# Tuning a minibinder against a DinI-like protein from Proteus

The surface our binder covers on this DinI-like family protein from Proteus has an exposed strand edge, a neighboring nonpolar patch framed by helices and loops, and a charged rim. The 92-residue minibinder pairs its own strand with that edge and lays its second helix across the patch. All structures and changes in binding here are computed, not measured.

Target sequence: MIHIKLFFDKAIQKNTHPDMFNALKKEVKKKLSPSYSELEVSALWGSQTKLIIDGLKKNEKKDKITDALEEIWSDTSWMPEVESSNSDELEYFDK

Starting binder: SKEELERELREKEAAMLKEMFEKARNAPPNAEVEIKKEEPGEESEEEMERLKIRLARIMSNIATMLKYFDRIYKLKAYYLKKIKEEEEREAQ

Predicted structure:
């Protein structure tokens, strides 16, 4: 079984949408399930940003993992769907 | 108008995405990568190190993206609310 663990620095937790980790896990699984027969993906808060790939067999290629993560970074279509806000405030506005 | 609000959303979203990509490109990759294999693979030590460096860059980029997503989400939610309000006003 391959286990891919994505750790992200807790310092950014306040700025991260609550559904983001579930969406990220689902997208990683979606992109990698065709390439690996047994796969588990975890996304967790930690003390630093870290990637752990555990349980990789001798003949298993890592290219698919690299490709999947690159696509996640370069294509934002997997991000959680947006619902309307009750707030009229946007913190990045200078108004 | 509804159409003006939609245009503003697209423009502001594009600007935020551009800022995000620029910030990620200029940031040092501060991610750590660990690859655990059941047995030694075919890769040389140099090939494994290059892979870890690339993965660290990608992880750092994803972390930047997560940081910016909250701002992008809030921007989109704000404009969707304003667009809905404008639709209701125009329907009256």
């Amino acid at each position: 079984m391959i286990h891919i663990k994505l750790f992200f620095d807790k310092a950014i937790q306040k700025n991260t949408h609550p559904d983001m980790f579930n969406a990220l896990k689902k997208e990683v699984k979606k992109k990698l399930s065709p390439s690996y027969s047994e796969l588990e993906v975890s996304a967790l808060w930690g003390s630093q940003t870290k990637l752990i790939i555990d349980g990789l067999k001798k003949n298993e290629k890592k290219d698919k993992i690299t490709d999947a993560l690159e696509e996640i970074w370069s294509d934002t279509s997997w991000m959680p769907e947006v619902e309307s806000s009750n707030s009229d405030e946007l913190e990045y506005f200078d108004k | 108008s509804k159409e003006e609000l939609e245009r503003e959303l697209r423009e502001k979203e594009a600007a935020m995405l551009k800022e995000m990509f620029e910030k990620a490109r200029n940031a040092p990759p501060n991610a750590e990568v660990e690859i655990k294999k059941e047995e030694p693979g075919e890769e040389s030590e140099e090939e494994m190190e290059r892979l870890k460096i690339r993965l660290a860059r990608i992880m750092s980029n994803i972390a930047t993206m997560l940081k910016y997503f909250d701002r992008i989400y809030k921007l989109k939610a704000y404009y969707l609310k304003k667009i809905k309000e404008e639709e209701e006003r125009e329907a009256q």

Mutations always refer to the binder. Each design is compared with the parent sequence, meaning the best one so far.

## Design 1: E43V

Problem: Does E43V make the binder bind the target better?

Solution: No, predicted binding stays about the same. The binder's loop residue E43 forms a salt bridge with target K62, whereas valine only grazes that lysine. Exposed ion pairs compete with water, which may explain why this one is dispensable. The parent sequence stays.

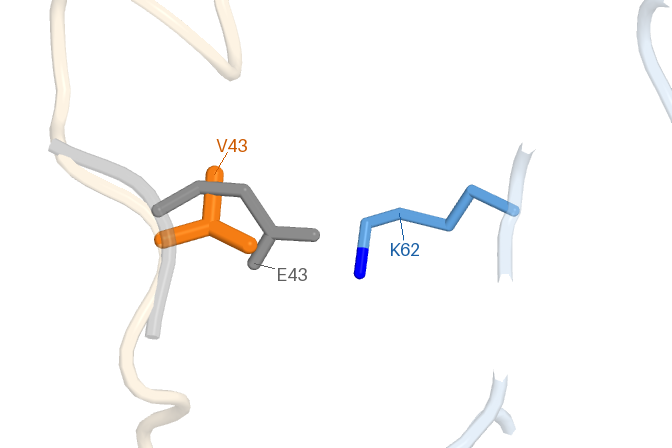
Close-up of E43V beside target K62, with the old side chain in gray, the new one in orange and the target in blue. Only one of the repeated predictions is pictured each time, with dashes for its possible hydrogen bonds; only those that persist from model to model count as bonds in the text.

## Design 2: K81R

Problem: How would binding shift if the binder took on K81R?

Solution: It is not predicted to shift much. Late in the second helix, K81 pairs with target D88. Arginine instead hydrogen-bonds to the backbone of target S85 and rests against S85 and N86. This looks like an even exchange of polar contacts, and we keep lysine.

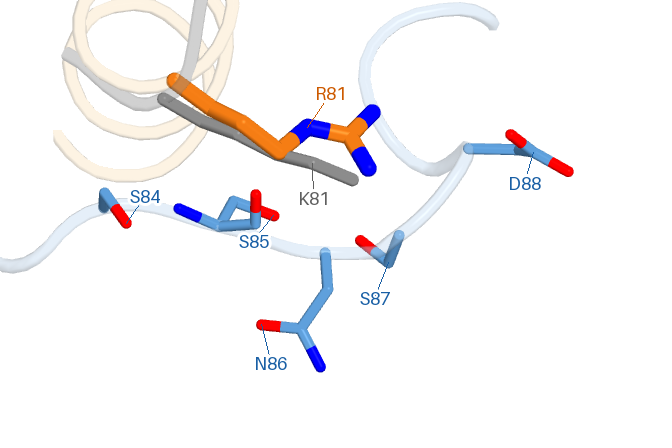
Close-up of K81R with target S85, N86 and D88.

## Design 3: E39D+L51R+L75T+L80M

Problem: If we make E39D+L51R+L75T+L80M, do we lose affinity?

Solution: No, predicted affinity holds. In the second helix, R51 gains a salt bridge with target D63 but brings positive charge near target K62, effects that may cancel. D39 and M80 retain their predecessors' contacts with target K58 and V82, while T75 nearly lets go of target Y92. None is carried forward.

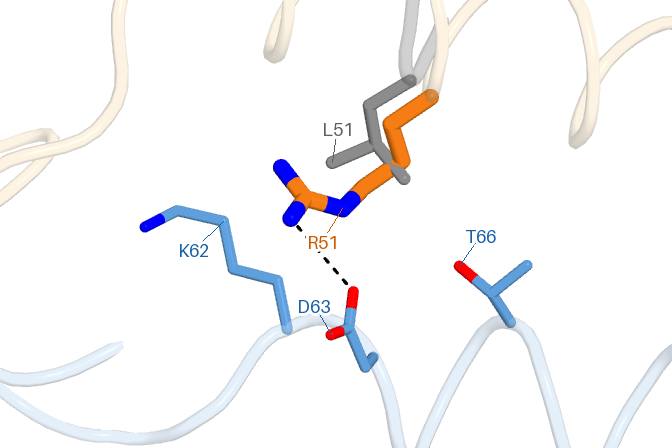
Close-up of L51R with target K62, D63 and T66.

## Design 4: I35E+E38F+L66K+F69D

Problem: Would I35E+E38F+L66K+F69D hurt how this binder sticks to the target?

Solution: Yes, it is predicted to hurt badly. No reliable bound arrangement emerges, so we can read only the old contacts. On the second helix, L66 sits against target F8, I12 and M20, and F69 against target H17, M20, M79 and P80. Burying charges on this largely oily surface is a plausible cause, though the strand mutation I35E and loop mutation E38F may contribute. We drop all four.

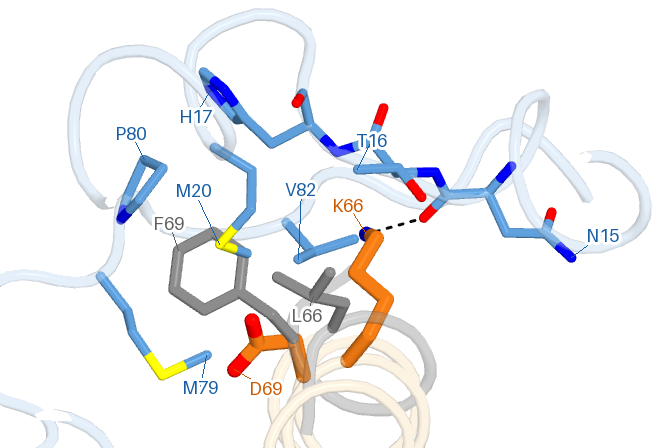
Close-up of L66K+F69D with target H17, M20, M79 and P80.

## Design 5: Y78R

Problem: The claim is that Y78R binds better than the parent sequence. Agree or disagree?

Solution: Disagree; the two are predicted to be about equal. Y78, toward the end of the second helix, leans on target L90, while arginine finds no lasting partner. That peripheral contact seems to matter little. The parent sequence stands.

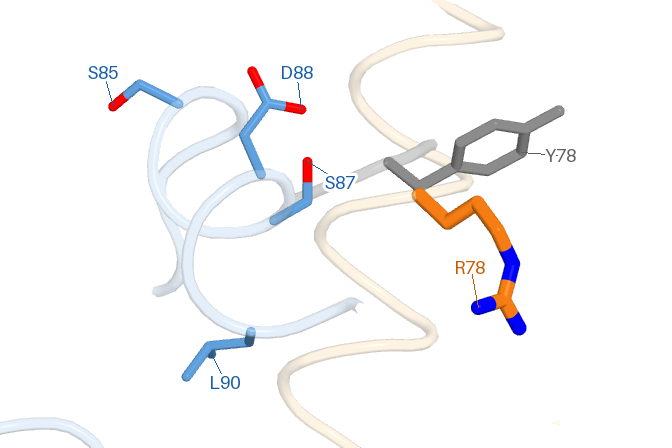
Close-up of Y78R with target S85, S87, D88 and L90.

## Design 6: K37E+I62L+L66F+D70N

Problem: Is K37E+I62L+L66F+D70N worse at binding than the parent sequence?

Solution: No, it is predicted to be better. On the binder's strand, K37E turns a like-charge encounter with target K62 into a salt bridge. F66 keeps leucine's contacts with target F8 and M20, gives up I12, and reaches T16, F21, L24, W78 and M79. L62 still touches target F8 and W73, and N70 stays against target N15.

Better charge pairing and a fuller nonpolar pocket could both help, but we cannot divide the credit. All four mutations enter the parent sequence.

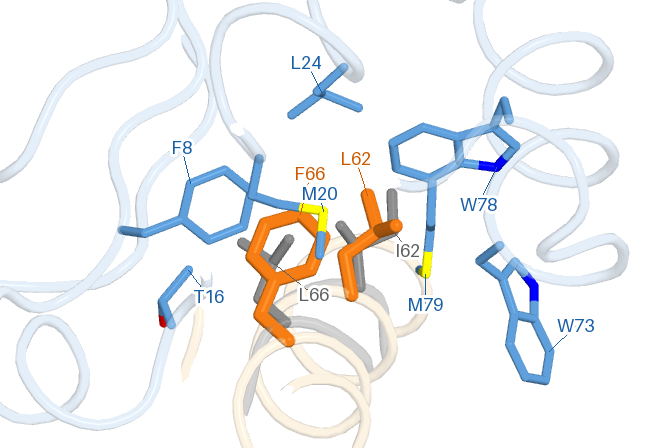
Close-up of L66F+I62L with target F8, M20, W73, W78 and M79.

## Design 7: E37A+M48Q+A63V+F66N

Problem: Does E37A+M48Q+A63V+F66N improve binding?

Solution: No, it is predicted to bind worse. N66 hydrogen-bonds to target T16 but abandons the ring's nonpolar contacts. A37 loses the salt bridge to target K62, and Q48 on the second helix hardly reaches that lysine. V63 adds a contact with target I12. The emptied pocket is a likely culprit, though it is not tested alone. We discard the set.

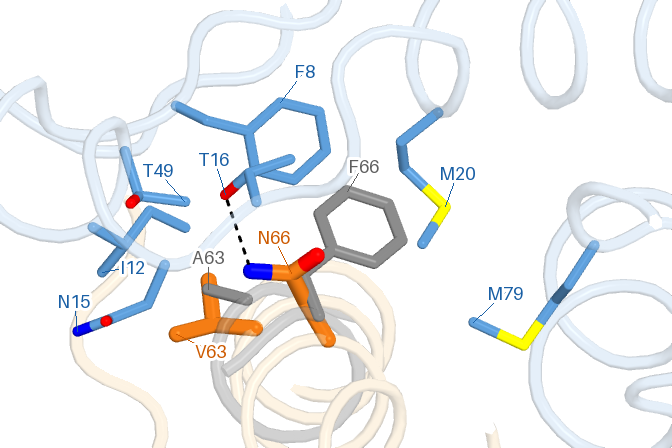
Close-up of F66N+A63V with target F8, I12, T16, M20 and M79.

## Design 8: P40E

Problem: What would P40E do to binding?

Solution: Probably very little, by the prediction. The loop proline only brushes target K58, and glutamate makes no steady contact. A nearby opposite charge does not guarantee a salt bridge. Proline stays.

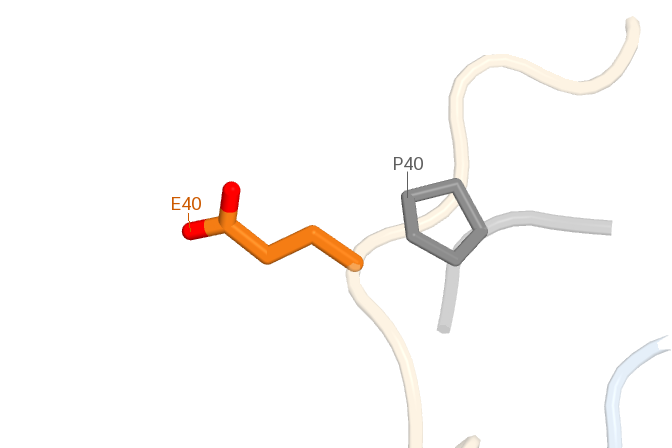
Close-up of P40E, with no target residue near enough to be drawn.

## Design 9: I35T+R71E

Problem: If we make I35T+R71E, do we lose affinity?

Solution: Yes, predicted affinity falls. On the strand, I35 lies against target K62, while the smaller, more polar threonine touches target I53 instead. On the second helix, R71E removes a hydrogen bond to the backbone of target K95, and glutamate finds no replacement. Either change could be responsible, and neither is kept.

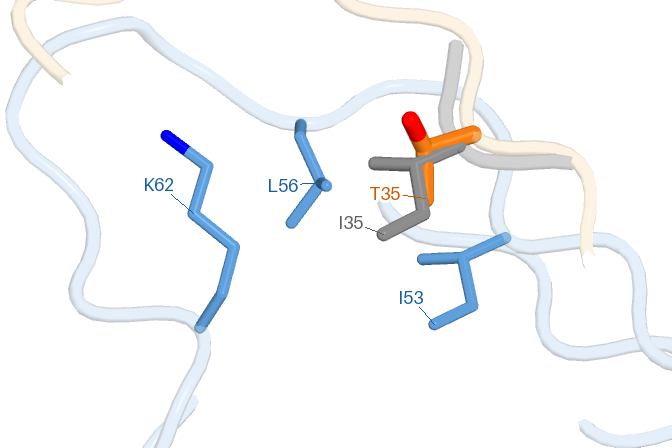
Close-up of I35T with target I53, L56 and K62.

## Design 10: E32Y+R54I+A63M+K67Q

Problem: Would E32Y+R54I+A63M+K67Q hurt binding?

Solution: No, the prediction shows no real effect. Y32 loses a hydrogen bond to target Q48 but preserves the strand's backbone pairing with target T49 and L51. On the second helix, I54 gives up a salt bridge with target D67, M63 extends beyond target F8 to D9, I12 and T49, and Q67 also meets I12. Added packing may offset the lost polar contacts. The parent sequence is unchanged.

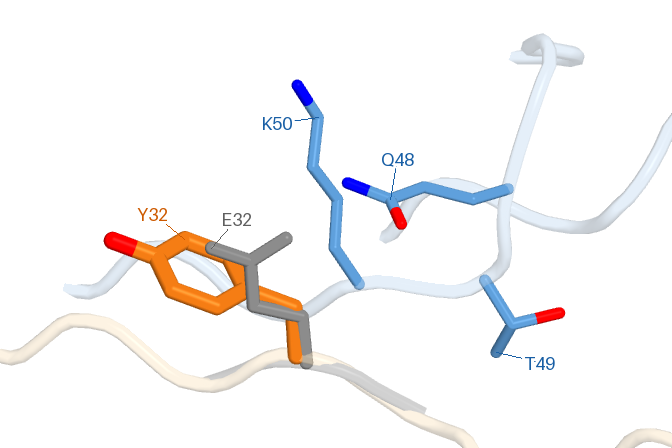
Close-up of E32Y with target Q48, T49 and K50.

## Design 11: E37W+K81S

Problem: The claim is that E37W+K81S outdoes the parent sequence. Agree or disagree?

Solution: Disagree; predicted binding is about equal. Tryptophan loses the salt bridge to target K62 but lies against that lysine and target L56, so packing may substitute for charge pairing here. K81 scarcely reaches target S87 in this parent sequence, leaving serine little to lose. We keep neither.

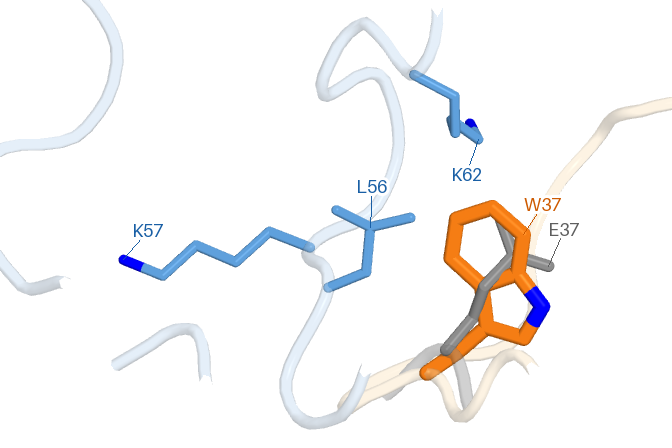
Close-up of E37W with target L56, K57 and K62.

## Design 12: M65N+K67V

Problem: Is M65N+K67V worse at binding than the parent sequence?

Solution: No, it comes out better in the prediction. Both positions lie on the second helix. M65 rests on target W73 and M79, whereas asparagine hydrogen-bonds to the backbone of W73. K67 only skims target N15, while valine settles against both N15 and I12.

A polar group with a partner and a compact nonpolar group beside isoleucine both make chemical sense, although either might drive the gain. It comes despite F66 losing touch with target L24 and W78. Both mutations join the parent sequence.

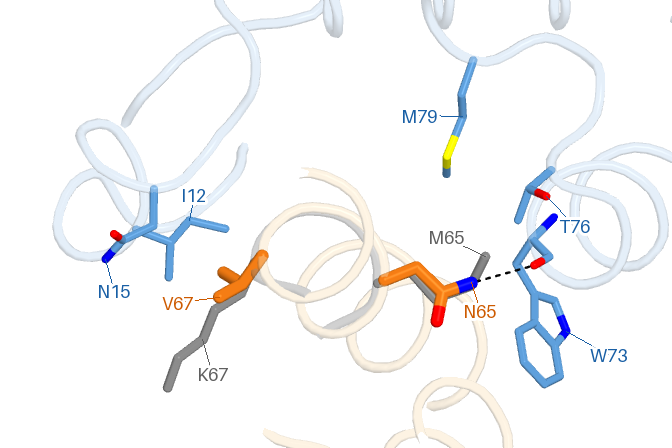
Close-up of M65N+K67V with target I12, N15, W73 and M79.

## Design 13: M20Q+L55F+N61G+Y73I

Problem: Does M20Q+L55F+N61G+Y73I make for tighter binding?

Solution: No, predicted binding weakens. Binder Y73 hydrogen-bonds to target H17 and N86 and covers P80, E81 and V82; isoleucine retains only V82. G61 almost loses target W73, and glycine may also loosen the helix. F55 adds contacts with target I53, I65 and L69, while position 20 on the first helix remains marginal. The losses appear to outweigh the extra packing, so the set is dropped.

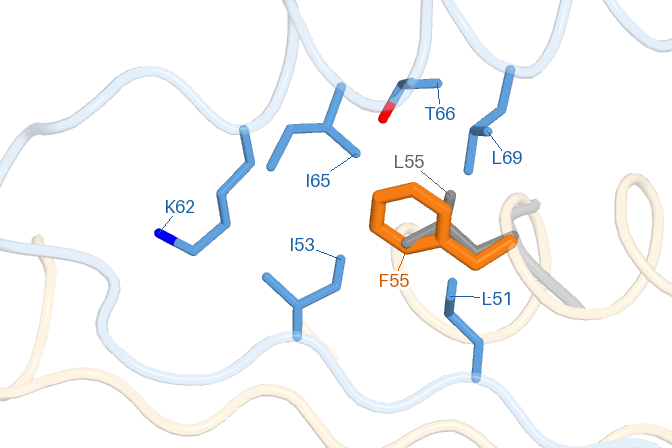
Close-up of L55F with target L51, I53, I65, T66 and L69.

## Design 14: E43R+L55F+F66E+K74R

Problem: How would binding shift with E43R+L55F+F66E+K74R?

Solution: It is predicted to weaken sharply. E66 puts a charge against target F8, I12 and M20, where shedding water is probably costly. R43 replaces the salt bridge to target K62 with a like-charge approach. F55 again spreads its contacts, and R74 hydrogen-bonds to target N15 and the E91 backbone, without rescuing the design. Position 66 is again a suspect, though not isolated. The parent sequence stays.

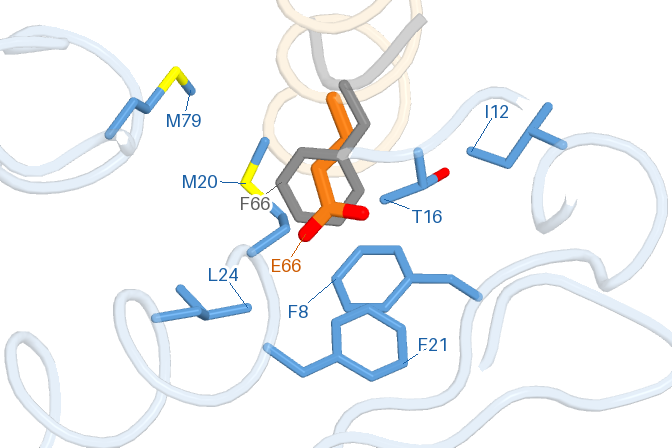
Close-up of F66E with target F8, I12, T16, M20 and M79.

## Design 15: N61R

Problem: If we make N61R, do we lose affinity?

Solution: No, we are predicted to gain it. Both side chains touch target W73 from the second helix, so the contacts alone do not explain the gain. Arginine's long chain and flat, charged tip may suit the tryptophan ring better. Elsewhere, binder A24 meets target W73, L62 reaches target I72, and E32 forms a salt bridge with target K50. N61R is carried forward.

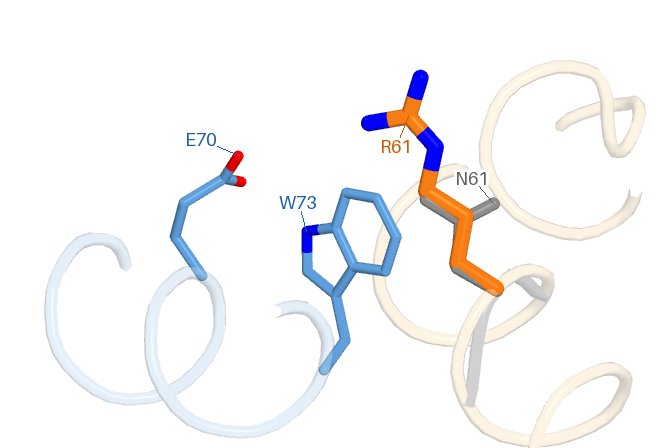
Close-up of N61R with target E70 and W73.

## Design 16: E38D+L62A

Problem: Would E38D+L62A hurt how this binder sticks?

Solution: Yes, a large loss is predicted. A62 still touches target F8 and W73 but no longer reaches I72, and binder F21 and A24 both lose W73. D38 keeps its backbone hydrogen bond to target L56 but stops packing against L56 and K57. A cavity at position 62 is a plausible cause, though the shorter loop side chain may share the blame. Neither is kept.

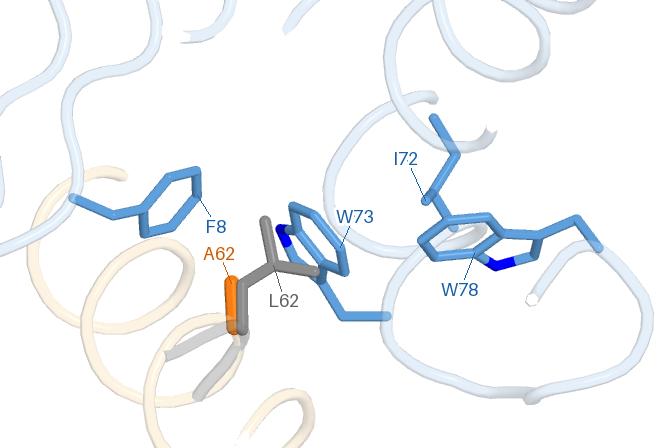
Close-up of L62A with target F8, I72, W73 and W78.

## What this target wants

Design 15 is the overall best. It carries K37E+N61R+I62L+M65N+L66F+K67V+D70N and is predicted to bind far better than the start, with a confidently modelled interface.

Final binder: SKEELERELREKEAAMLKEMFEKARNAPPNAEVEIKEEEPGEESEEEMERLKIRLARIMSRLATNFVYFNRIYKLKAYYLKKIKEEEEREAQ

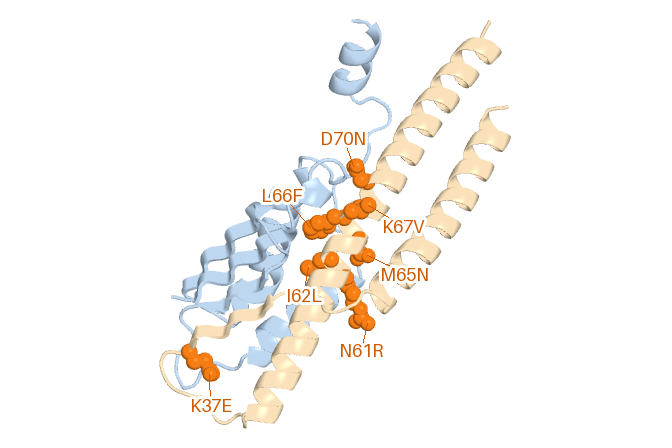
The final complex, with the target in pale blue, the binder in pale orange and side chains that differ from the start as orange spheres.

The predictions favor a nonpolar center on the binder's second helix: leucine at 62 against target F8, I72 and W73, and phenylalanine at 66 and 69 against target M20 and M79. Around target W73, they favor arginine at 61, the only gain isolated to one mutation, and asparagine at 65 bonding to the backbone. The best design also sets valine at 67 against target I12 and keeps tyrosine at 73 bonded to target H17.

Along the strand edge, the favored designs preserve backbone pairing through binder positions 32, 34, 36 and 38. Glutamate at 37 complements target K62, though tryptophan appears tolerable. Binder positions 40, 78 and 81 seem forgiving.

The predictions argue against polar or charged side chains at 66, charge at 69, and smaller side chains at 61, 62 or 73. Each warning comes from mutations made in combination, so it is an inference about that position.